# A nanobody interface on a DUF3368 domain-containing protein

Target, a DUF3368 domain-containing protein from Bacteroidota: MPDQEKQIEQIDWIKVKAPQDQGMIVQLLEKIGLGEAESIVLAMEEQAKYLIIDEYKGRMIADSYGIKIVGILGVLIQAKQKGAISAAKPHIDQLIEIGFRLDKKLIERVLKGLGEL

Starting nanobody (VHH): QVQLQESGGGLVQAGGSLRLSCAASGGKILLLLMGWFRQAPGKEREFVAASDYIDGSTYYADSVRGRFTISRDNAKNTVYLEMNSLKPEDTAVYYCAASDNNLRPLTDPENVNFWGQGTQVTVSS

The predicted pose of the binder on its target:
């Protein structure tokens, strides 16, 4: 997924960082994927207010460390409502393109509510 | 500016039913949480029920679970509270409540961004 990571880096409201604690990442890899493990470790290192994570096991593990989690659709709605993005649909489409698993019924409900259907 | 308008309050006998409505208007903001609080004379405002726009989930205070049902019509930006098996203890001013985010639950009144004016519900013996 190197091409998808480069596409994410070109999005002007996203800052890309790598976590430093490789030992903790290795431990988490026994249970979840690399992306989820790196996200959890980065959230702890940065003392993030919220972690965006949609994969179930990753959400359960993040919660067990006391990390506040949020679904990506809620984040995009708030970003639009605060004027940080002009529309949610292009960002939802990008997330699907790079492999995020999003419930189609929830996507439709969100887009209809935002007037983007 | 978002405005919430309650309707459907009134006087009803114990064991009876009542349906409250709350319509949101005056804003372009998608309300992620909508729900109800109530306040009896001399008591603090307490949570009753809420509905989450994204996944349609609902949650209730223990005192009303099984008797009250919250539902939401997203096309009309309206939330409803069906109140059944009403008791004198349900007598209160019922306030519509809404939030423009769902990061915190509506059970905490500090997370409410918009309040309605309230509608009186009186349950007589």
């Amino acid at each position: 997924m190197p091409d998808q990571e480069k596409q994410i880096e070109q999005i002007d409201w996203i800052k890309v960082k790598a976590p430093q604690d490789q030992g903790m990442i290795v431990q988490l890899l026994e249970k979840i994927g690399l992306g989820e493990a790196e996200s959890i470790v980065l959230a702890m290192e940065e003392q993030a207010k919220y972690l965006i994570i949609d994969e179930y096991k990753g959400r359960m593990i993040a919660d067990s460390y006391g990390i506040k989690i949020v679904g990506i659709l809620g984040v995009l709605i708030q970003a639009k409502q605060k004027g940080a993005i002009s529309a949610a649909k292009p960002h939802i489409d990008q997330l699907i393109e790079i492999g995020f698993r999003l419930d189609k019924k929830l996507i439709e409900r969100v887009l209809k509510g935002l007037g983007e259907l | 500016q978002v405005q919430l308008q309650e309707s459907g309050g009134g006087l009803v006998q114990a064991g009876g039913s009542l349906r409250l409505s709350c319509a949101a208007s005056g804003g372009k903001i998608l309300l992620l949480l909508m729900g109800w609080f109530r306040q009896a004379p001399g008591k603090e405002r307490e949570f009753v029920a809420a509905s989450d726009y994204i996944d349609g989930s609902t949650y209730y205070a223990d005192s009303v679970r099984g008797r009250f049902t919250i539902s939401r019509d997203n096309a009309k930006n309206t939330v409803y509270l069906e109140m059944n098996s009403l008791k004198p203890e349900d007598t209160a001013v019922y306030y519509c409540a809404a939030s423009d985010n769902n990061l915190r639950p509506l059970t905490d009144p500090e997370n409410v961004n918009f309040w309605g004016q309230g509608t009186q519900v009186t349950v007589s013996s």

The site comprised helical stretches of the target at Tyr56–Asp63, Leu73–Gln81 and Leu106–Leu114, with loop residues including Tyr50, Asp54 and Val70. Numbering is sequential along each chain, with no antibody scheme, and all edits are to the binder. Every structure and effect on binding here came from a prediction model's assessment of the interface, not from measurement.

## Around target Ile77, Gln81 and Arg109

L30P, Y53K and L103F together ranked worse than the start, with no reliable pose. Binder Leu30 had rested on target Ile77 and hydrogen-bonded to Gln81 through its backbone, binder Tyr53 had bonded to the backbone of target Arg109 and Gly113, and binder Leu103 had touched target Val70. Proline restricts a loop, and lysine may have been unwelcome beside arginine.

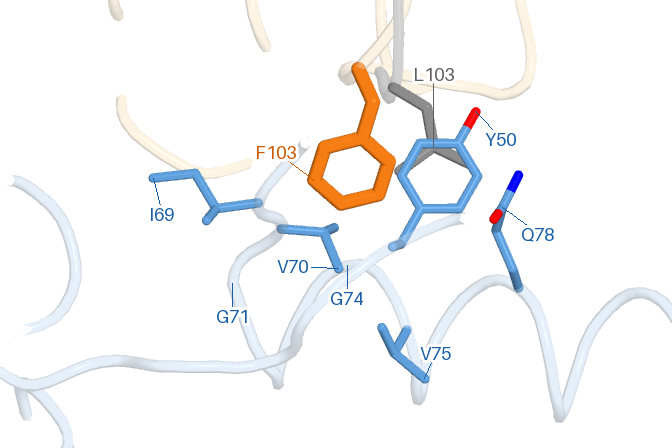
L103F overlaid on the earlier pose near target Tyr50 and Val70, with the old side chain gray, the new one orange and target residues blue. Throughout, dashed lines are the polar contacts of just the one model drawn; the discussion ignores those that don't recur across predictions.

Computed binding also went down with L30K, D100L and N101L, and the placement was uncertain. Binder Asp100 and Asn101 had only grazed target Gln78. The leucines offered grease to a polar neighbor, while lysine put a charge where binder Leu30 had met nonpolar target Ile77.

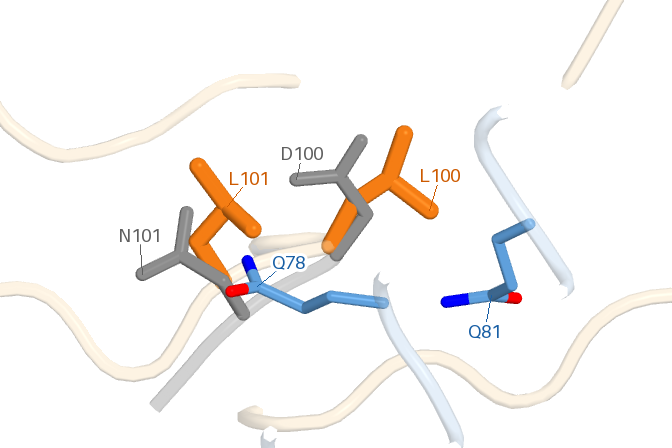
D100L and N101L overlaid on the earlier pose, beside target Gln78 and Gln81.

The design with L30N and D55S ranked worse and could not be docked confidently. Binder Asp55 had barely reached target Leu106 and Arg109, so the likelier cost was swapping Leu30 for a polar amide against target Ile77.

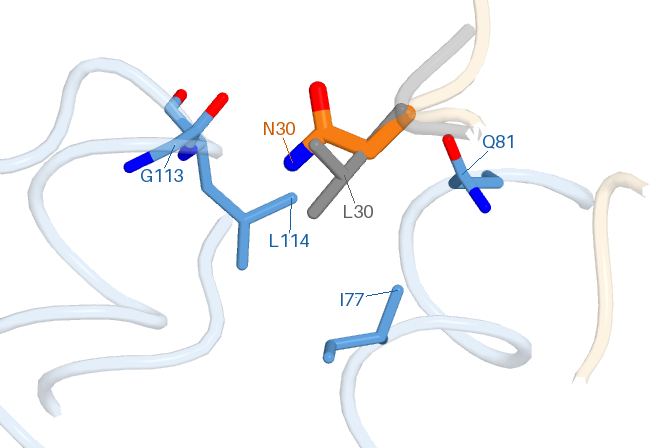
L30N overlaid on the earlier pose, near target Ile77 and Gln81.

I54P with N101D lowered computed binding, leaving the start as the running best. No clear pose emerged. Binder Ile54 had packed against target Val110 and made a backbone hydrogen bond to Arg109, an arrangement that proline's ring could have disturbed.

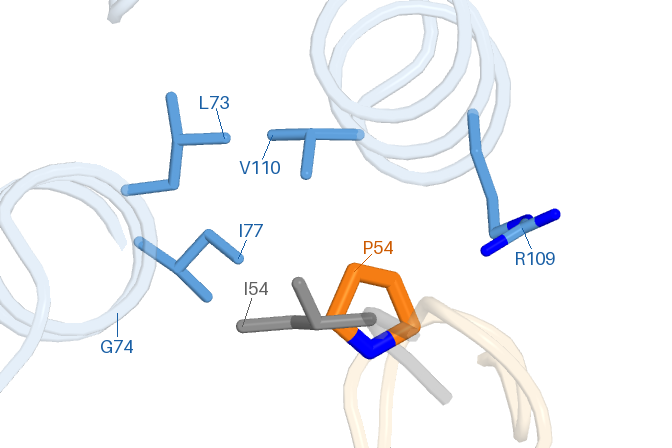
I54P overlaid on the earlier pose, among target Leu73, Ile77, Arg109 and Val110.

## The face around target Tyr56

I29T, L33E and D52F ranked better, and all three were carried forward. Binder positions 33 and 52 had lacked steady contacts. Now Glu33 hydrogen-bonded to and lay against target Tyr56, while Phe52 covered target Tyr56 and Arg59, both flat groups that suit an aromatic ring. These gains plausibly outweighed binder Thr29's fainter touch on target Gln81 and the loss of binder Ile54's backbone bond.

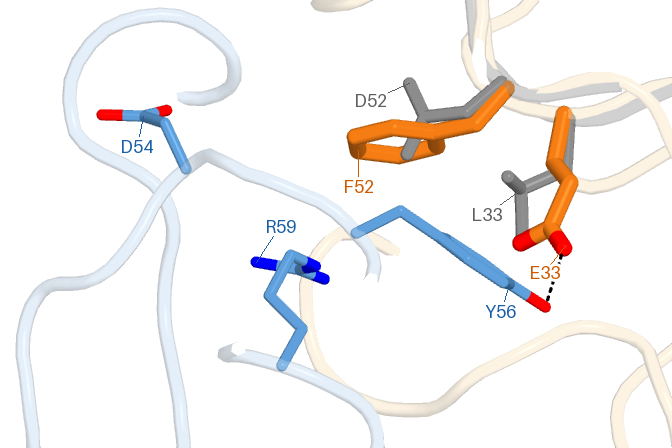
D52F and L33E beside target Tyr56 and Arg59, with the old binder overlaid on the new pose.

With T29I, F52D and R104T, computed binding fell sharply and the pose became unreliable. The design gave up binder Phe52's packing and a salt bridge from binder Arg104 to target Asp63. Retaining Glu33 was not enough to offset the combined edits.

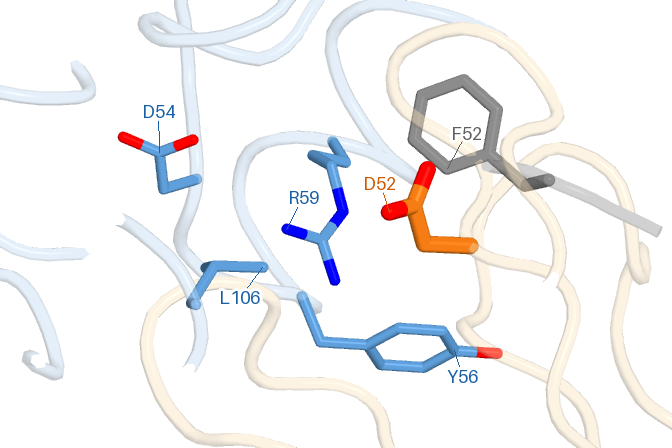
F52D near target Asp54, Tyr56 and Arg59.

L32S, F52L and D55E ranked far worse, without a dependable pose. Binder Leu32 had covered target Gly74 and Ile77, and binder Asp55 had bonded to the backbone of target Tyr56. Serine offers little nonpolar surface, leucine lacks Phe52's flat face, and glutamate may have overshot that bond.

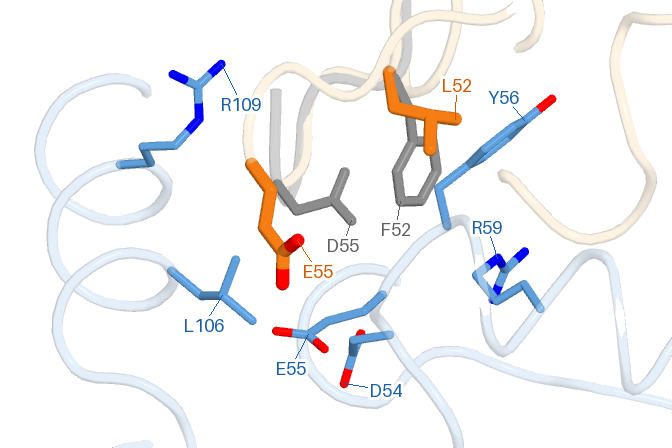
D55E and F52L overlaid on the earlier pose, near target Glu55, Tyr56 and Arg59.

Combining F52Y and P105E sent computed binding down. Binder Tyr52 kept the ring's contacts and added a hydrogen bond to the backbone of target Asp54. However, binder Pro105 had fitted against target Tyr56, Met60 and Asp63, and its replacement put a negative charge near Asp63. Repulsion was a plausible cause, as binder Arg104's salt bridge vanished, along with binder Glu33's hydrogen bond.

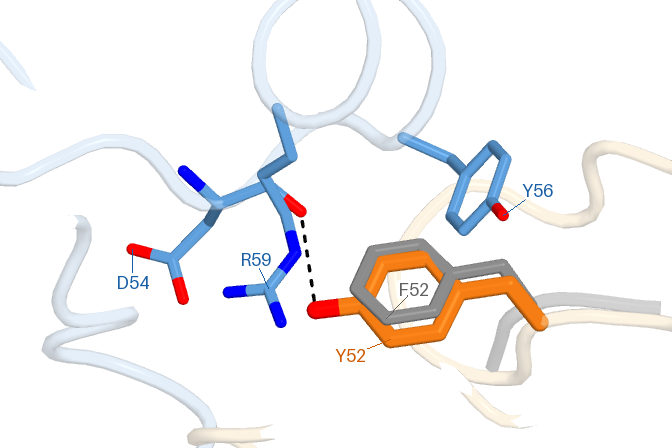
F52Y beside target Asp54, Tyr56 and Arg59.

D100W with P105E ranked far worse, and the binder had no settled position. Beyond the same loss of proline packing, bulky tryptophan may have displaced the backbone hydrogen bond from binder Asp100 to target Gln78.

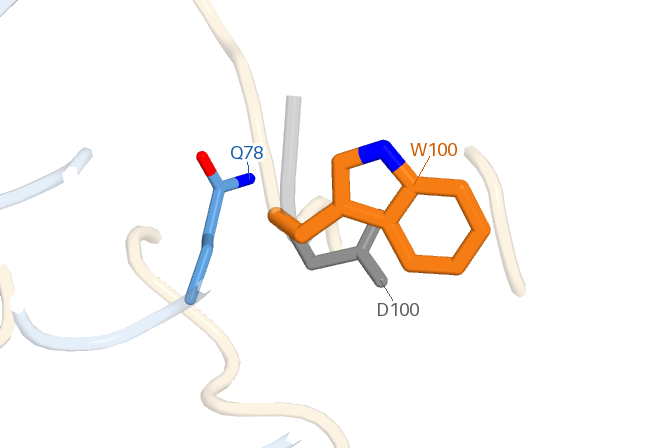
D100W overlaid on the earlier pose, next to target Gln78.

A large drop in computed binding followed F52L, D55Q and T107I, again with an uncertain pose. Binder Thr107 had only brushed target Tyr56, so suspicion fell more on losing the ring at binder position 52 and the short hydrogen-bonding side chain at 55.

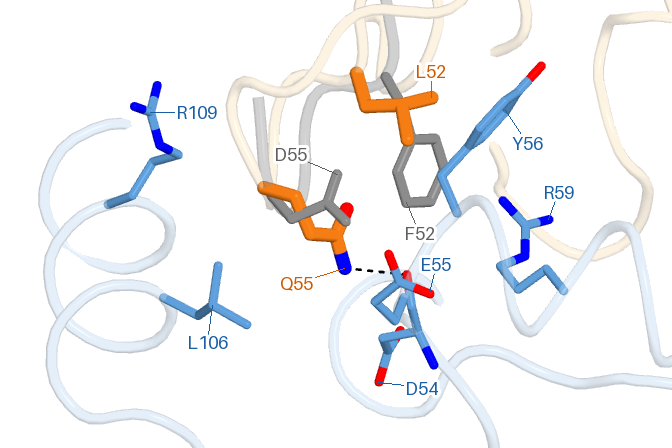
D55Q and F52L near target Glu55, Tyr56 and Arg59.

Y59I and L106M raised computed binding and gave a new running best. Binder Ile59 touched target Tyr56 and Met60 as the tyrosine had, and binder position 106 had no steady contact before or after. Binder Ala50 gained packing on target Tyr56, and binder Pro105 on target Ile69, although binder Lys28 and Tyr53 lost some contacts. The smaller isoleucine may have let this face settle closer, but neither edit was tried alone.

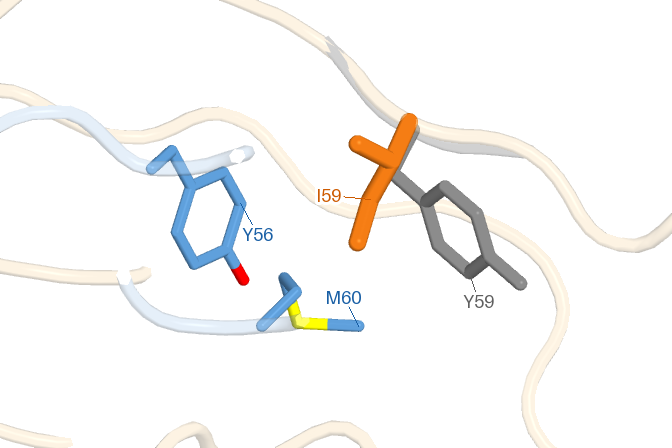
Y59I against target Tyr56 and Met60.

## CDR3 and the edges of the site

T107S and D108R ranked about the same, and the running best stayed. Binder Ser107 preserved threonine's contact with target Met60. Binder Arg108 formed a salt bridge to target Asp63 where aspartate had made no steady contact, but the pair brought no evident gain.

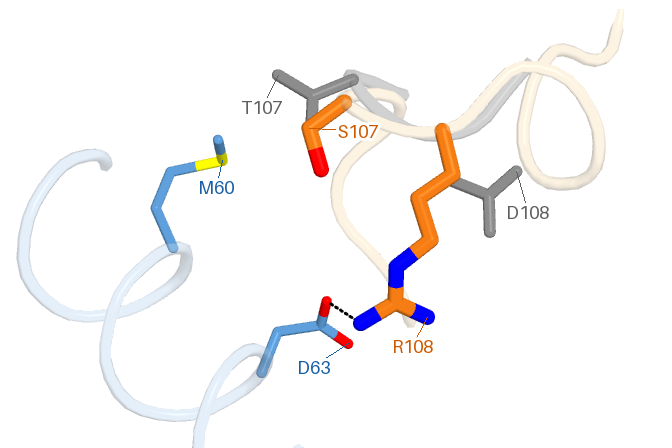
T107S and D108R near target Met60 and Asp63.

The design carrying K28Y and N101Y ranked far worse. Binder Lys28 had just reached target Gln81, and binder Asn101 had skimmed target Arg59 and Gln78. The nanobody now took a different pose, with Tyr28 on target Tyr50 and Lys68, and Tyr101 on target Asp54 and Gly71. The new contacts thus belonged to a less favored arrangement.

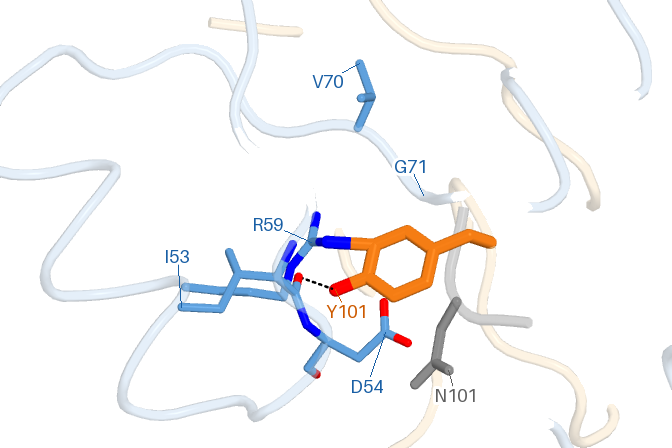
N101Y near target Asp54, Arg59 and Gly71, with the old binder overlaid on the new pose.

Computed binding went down with N102D and L103F. Binder Asn102 had sat against target Gly71 and Gly74, hydrogen-bonding to Arg59 and Gly71. Aspartate kept these contacts and gained a salt bridge to target Arg59, but also lay near negative target Asp54, which may have outweighed the gain. Binder Phe103 met target Val70 much as leucine had.

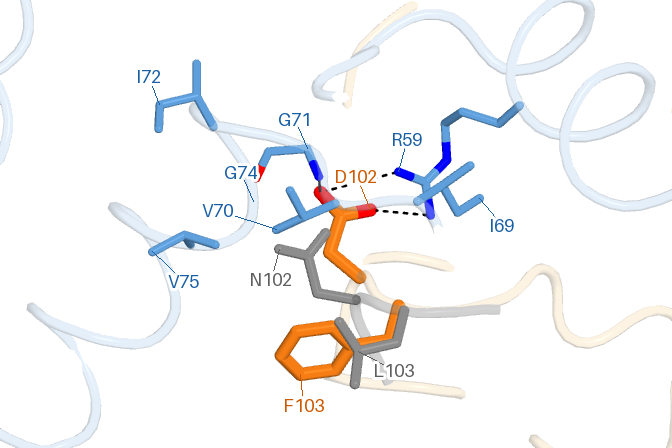
N102D and L103F near target Arg59, Val70, Gly71 and Gly74.

T29V plus D55N ranked far worse and yielded no trustworthy pose. Binder Thr29 had scarcely touched target Gln81, whereas binder Asp55 had bonded to the backbone of target Tyr56. Neutral asparagine is a weaker hydrogen-bond acceptor, which could explain a large effect from similar-sized replacements.

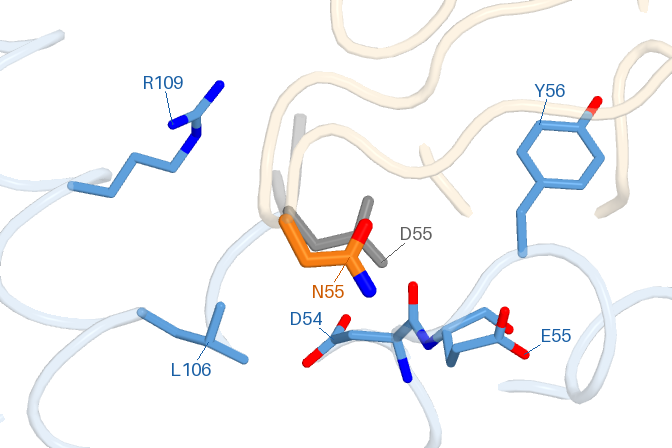
D55N near target Asp54, Glu55 and Tyr56.

With L30I and L103F, computed binding went up, and both edits joined the running best. Binder Ile30 kept leucine's contact with target Ile77 and also packed against Gln81. Binder Phe103 extended from target Val70 to Tyr50. Both appeared to broaden existing nonpolar contacts, though L103F had also featured in two designs that ranked worse and could not be credited alone.

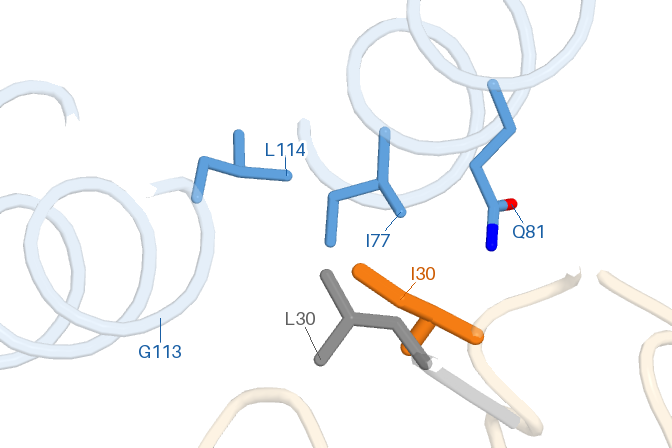
L30I beside target Ile77 and Gln81.

K28E, I54Y and N102M drove computed binding far down, leaving the pose unresolved. Binder Lys28 had made a backbone bond to target Gln81, and binder Ile54 had nestled among target Leu73, Ile77, Leu106 and Val110. Tyrosine may have been too large there, while methionine could not reproduce binder Asn102's side-chain hydrogen bonding at target Gly71.

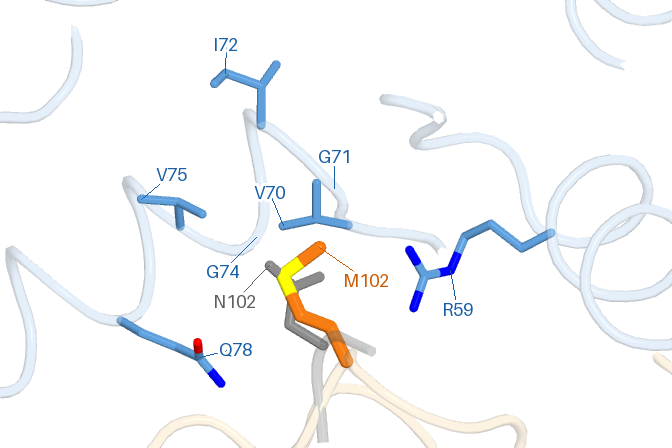
N102M overlaid on the earlier pose, near target Arg59, Gly71 and Gly74.

## The interface as a whole

The best design carried I29T, L30I, L33E, D52F, Y59I, L103F and L106M. It ranked far better than the start and had a confidently predicted interface.

Final sequence: QVQLQESGGGLVQAGGSLRLSCAASGGKTILLEMGWFRQAPGKEREFVAASFYIDGSTIYADSVRGRFTISRDNAKNTVYLEMNSLKPEDTAVYYCAASDNNFRPMTDPENVNFWGQGTQVTVSS

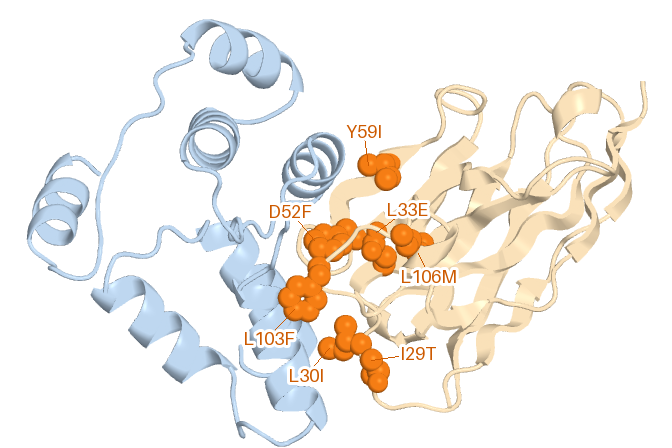
The final complex, with the target pale blue, the binder pale orange and side chains that differ from the start as orange spheres.

The predictions favored surrounding target Tyr56 with an aromatic ring at binder position 52, a hydrogen-bonding glutamate at 33, a compact hydrophobe at 59 and aspartate at 55 for its backbone. Branched nonpolar residues at binder positions 30 and 54 suited the patch around target Ile77. In CDR3, the preferred set was a small neutral amide at 102 against target Gly71, phenylalanine at 103 against target Tyr50 and Val70, and Arg104 and Pro105 beside target Asp63.

Because edits came in groups, the cautions are inferences. The predictions argued against negative charge at binder positions 102 and 105, near the target's own acids; proline or polar residues at 30; proline or tyrosine at 54; bulky side chains at 100 and 101; and losing the ring at 52 or the aspartate at 55.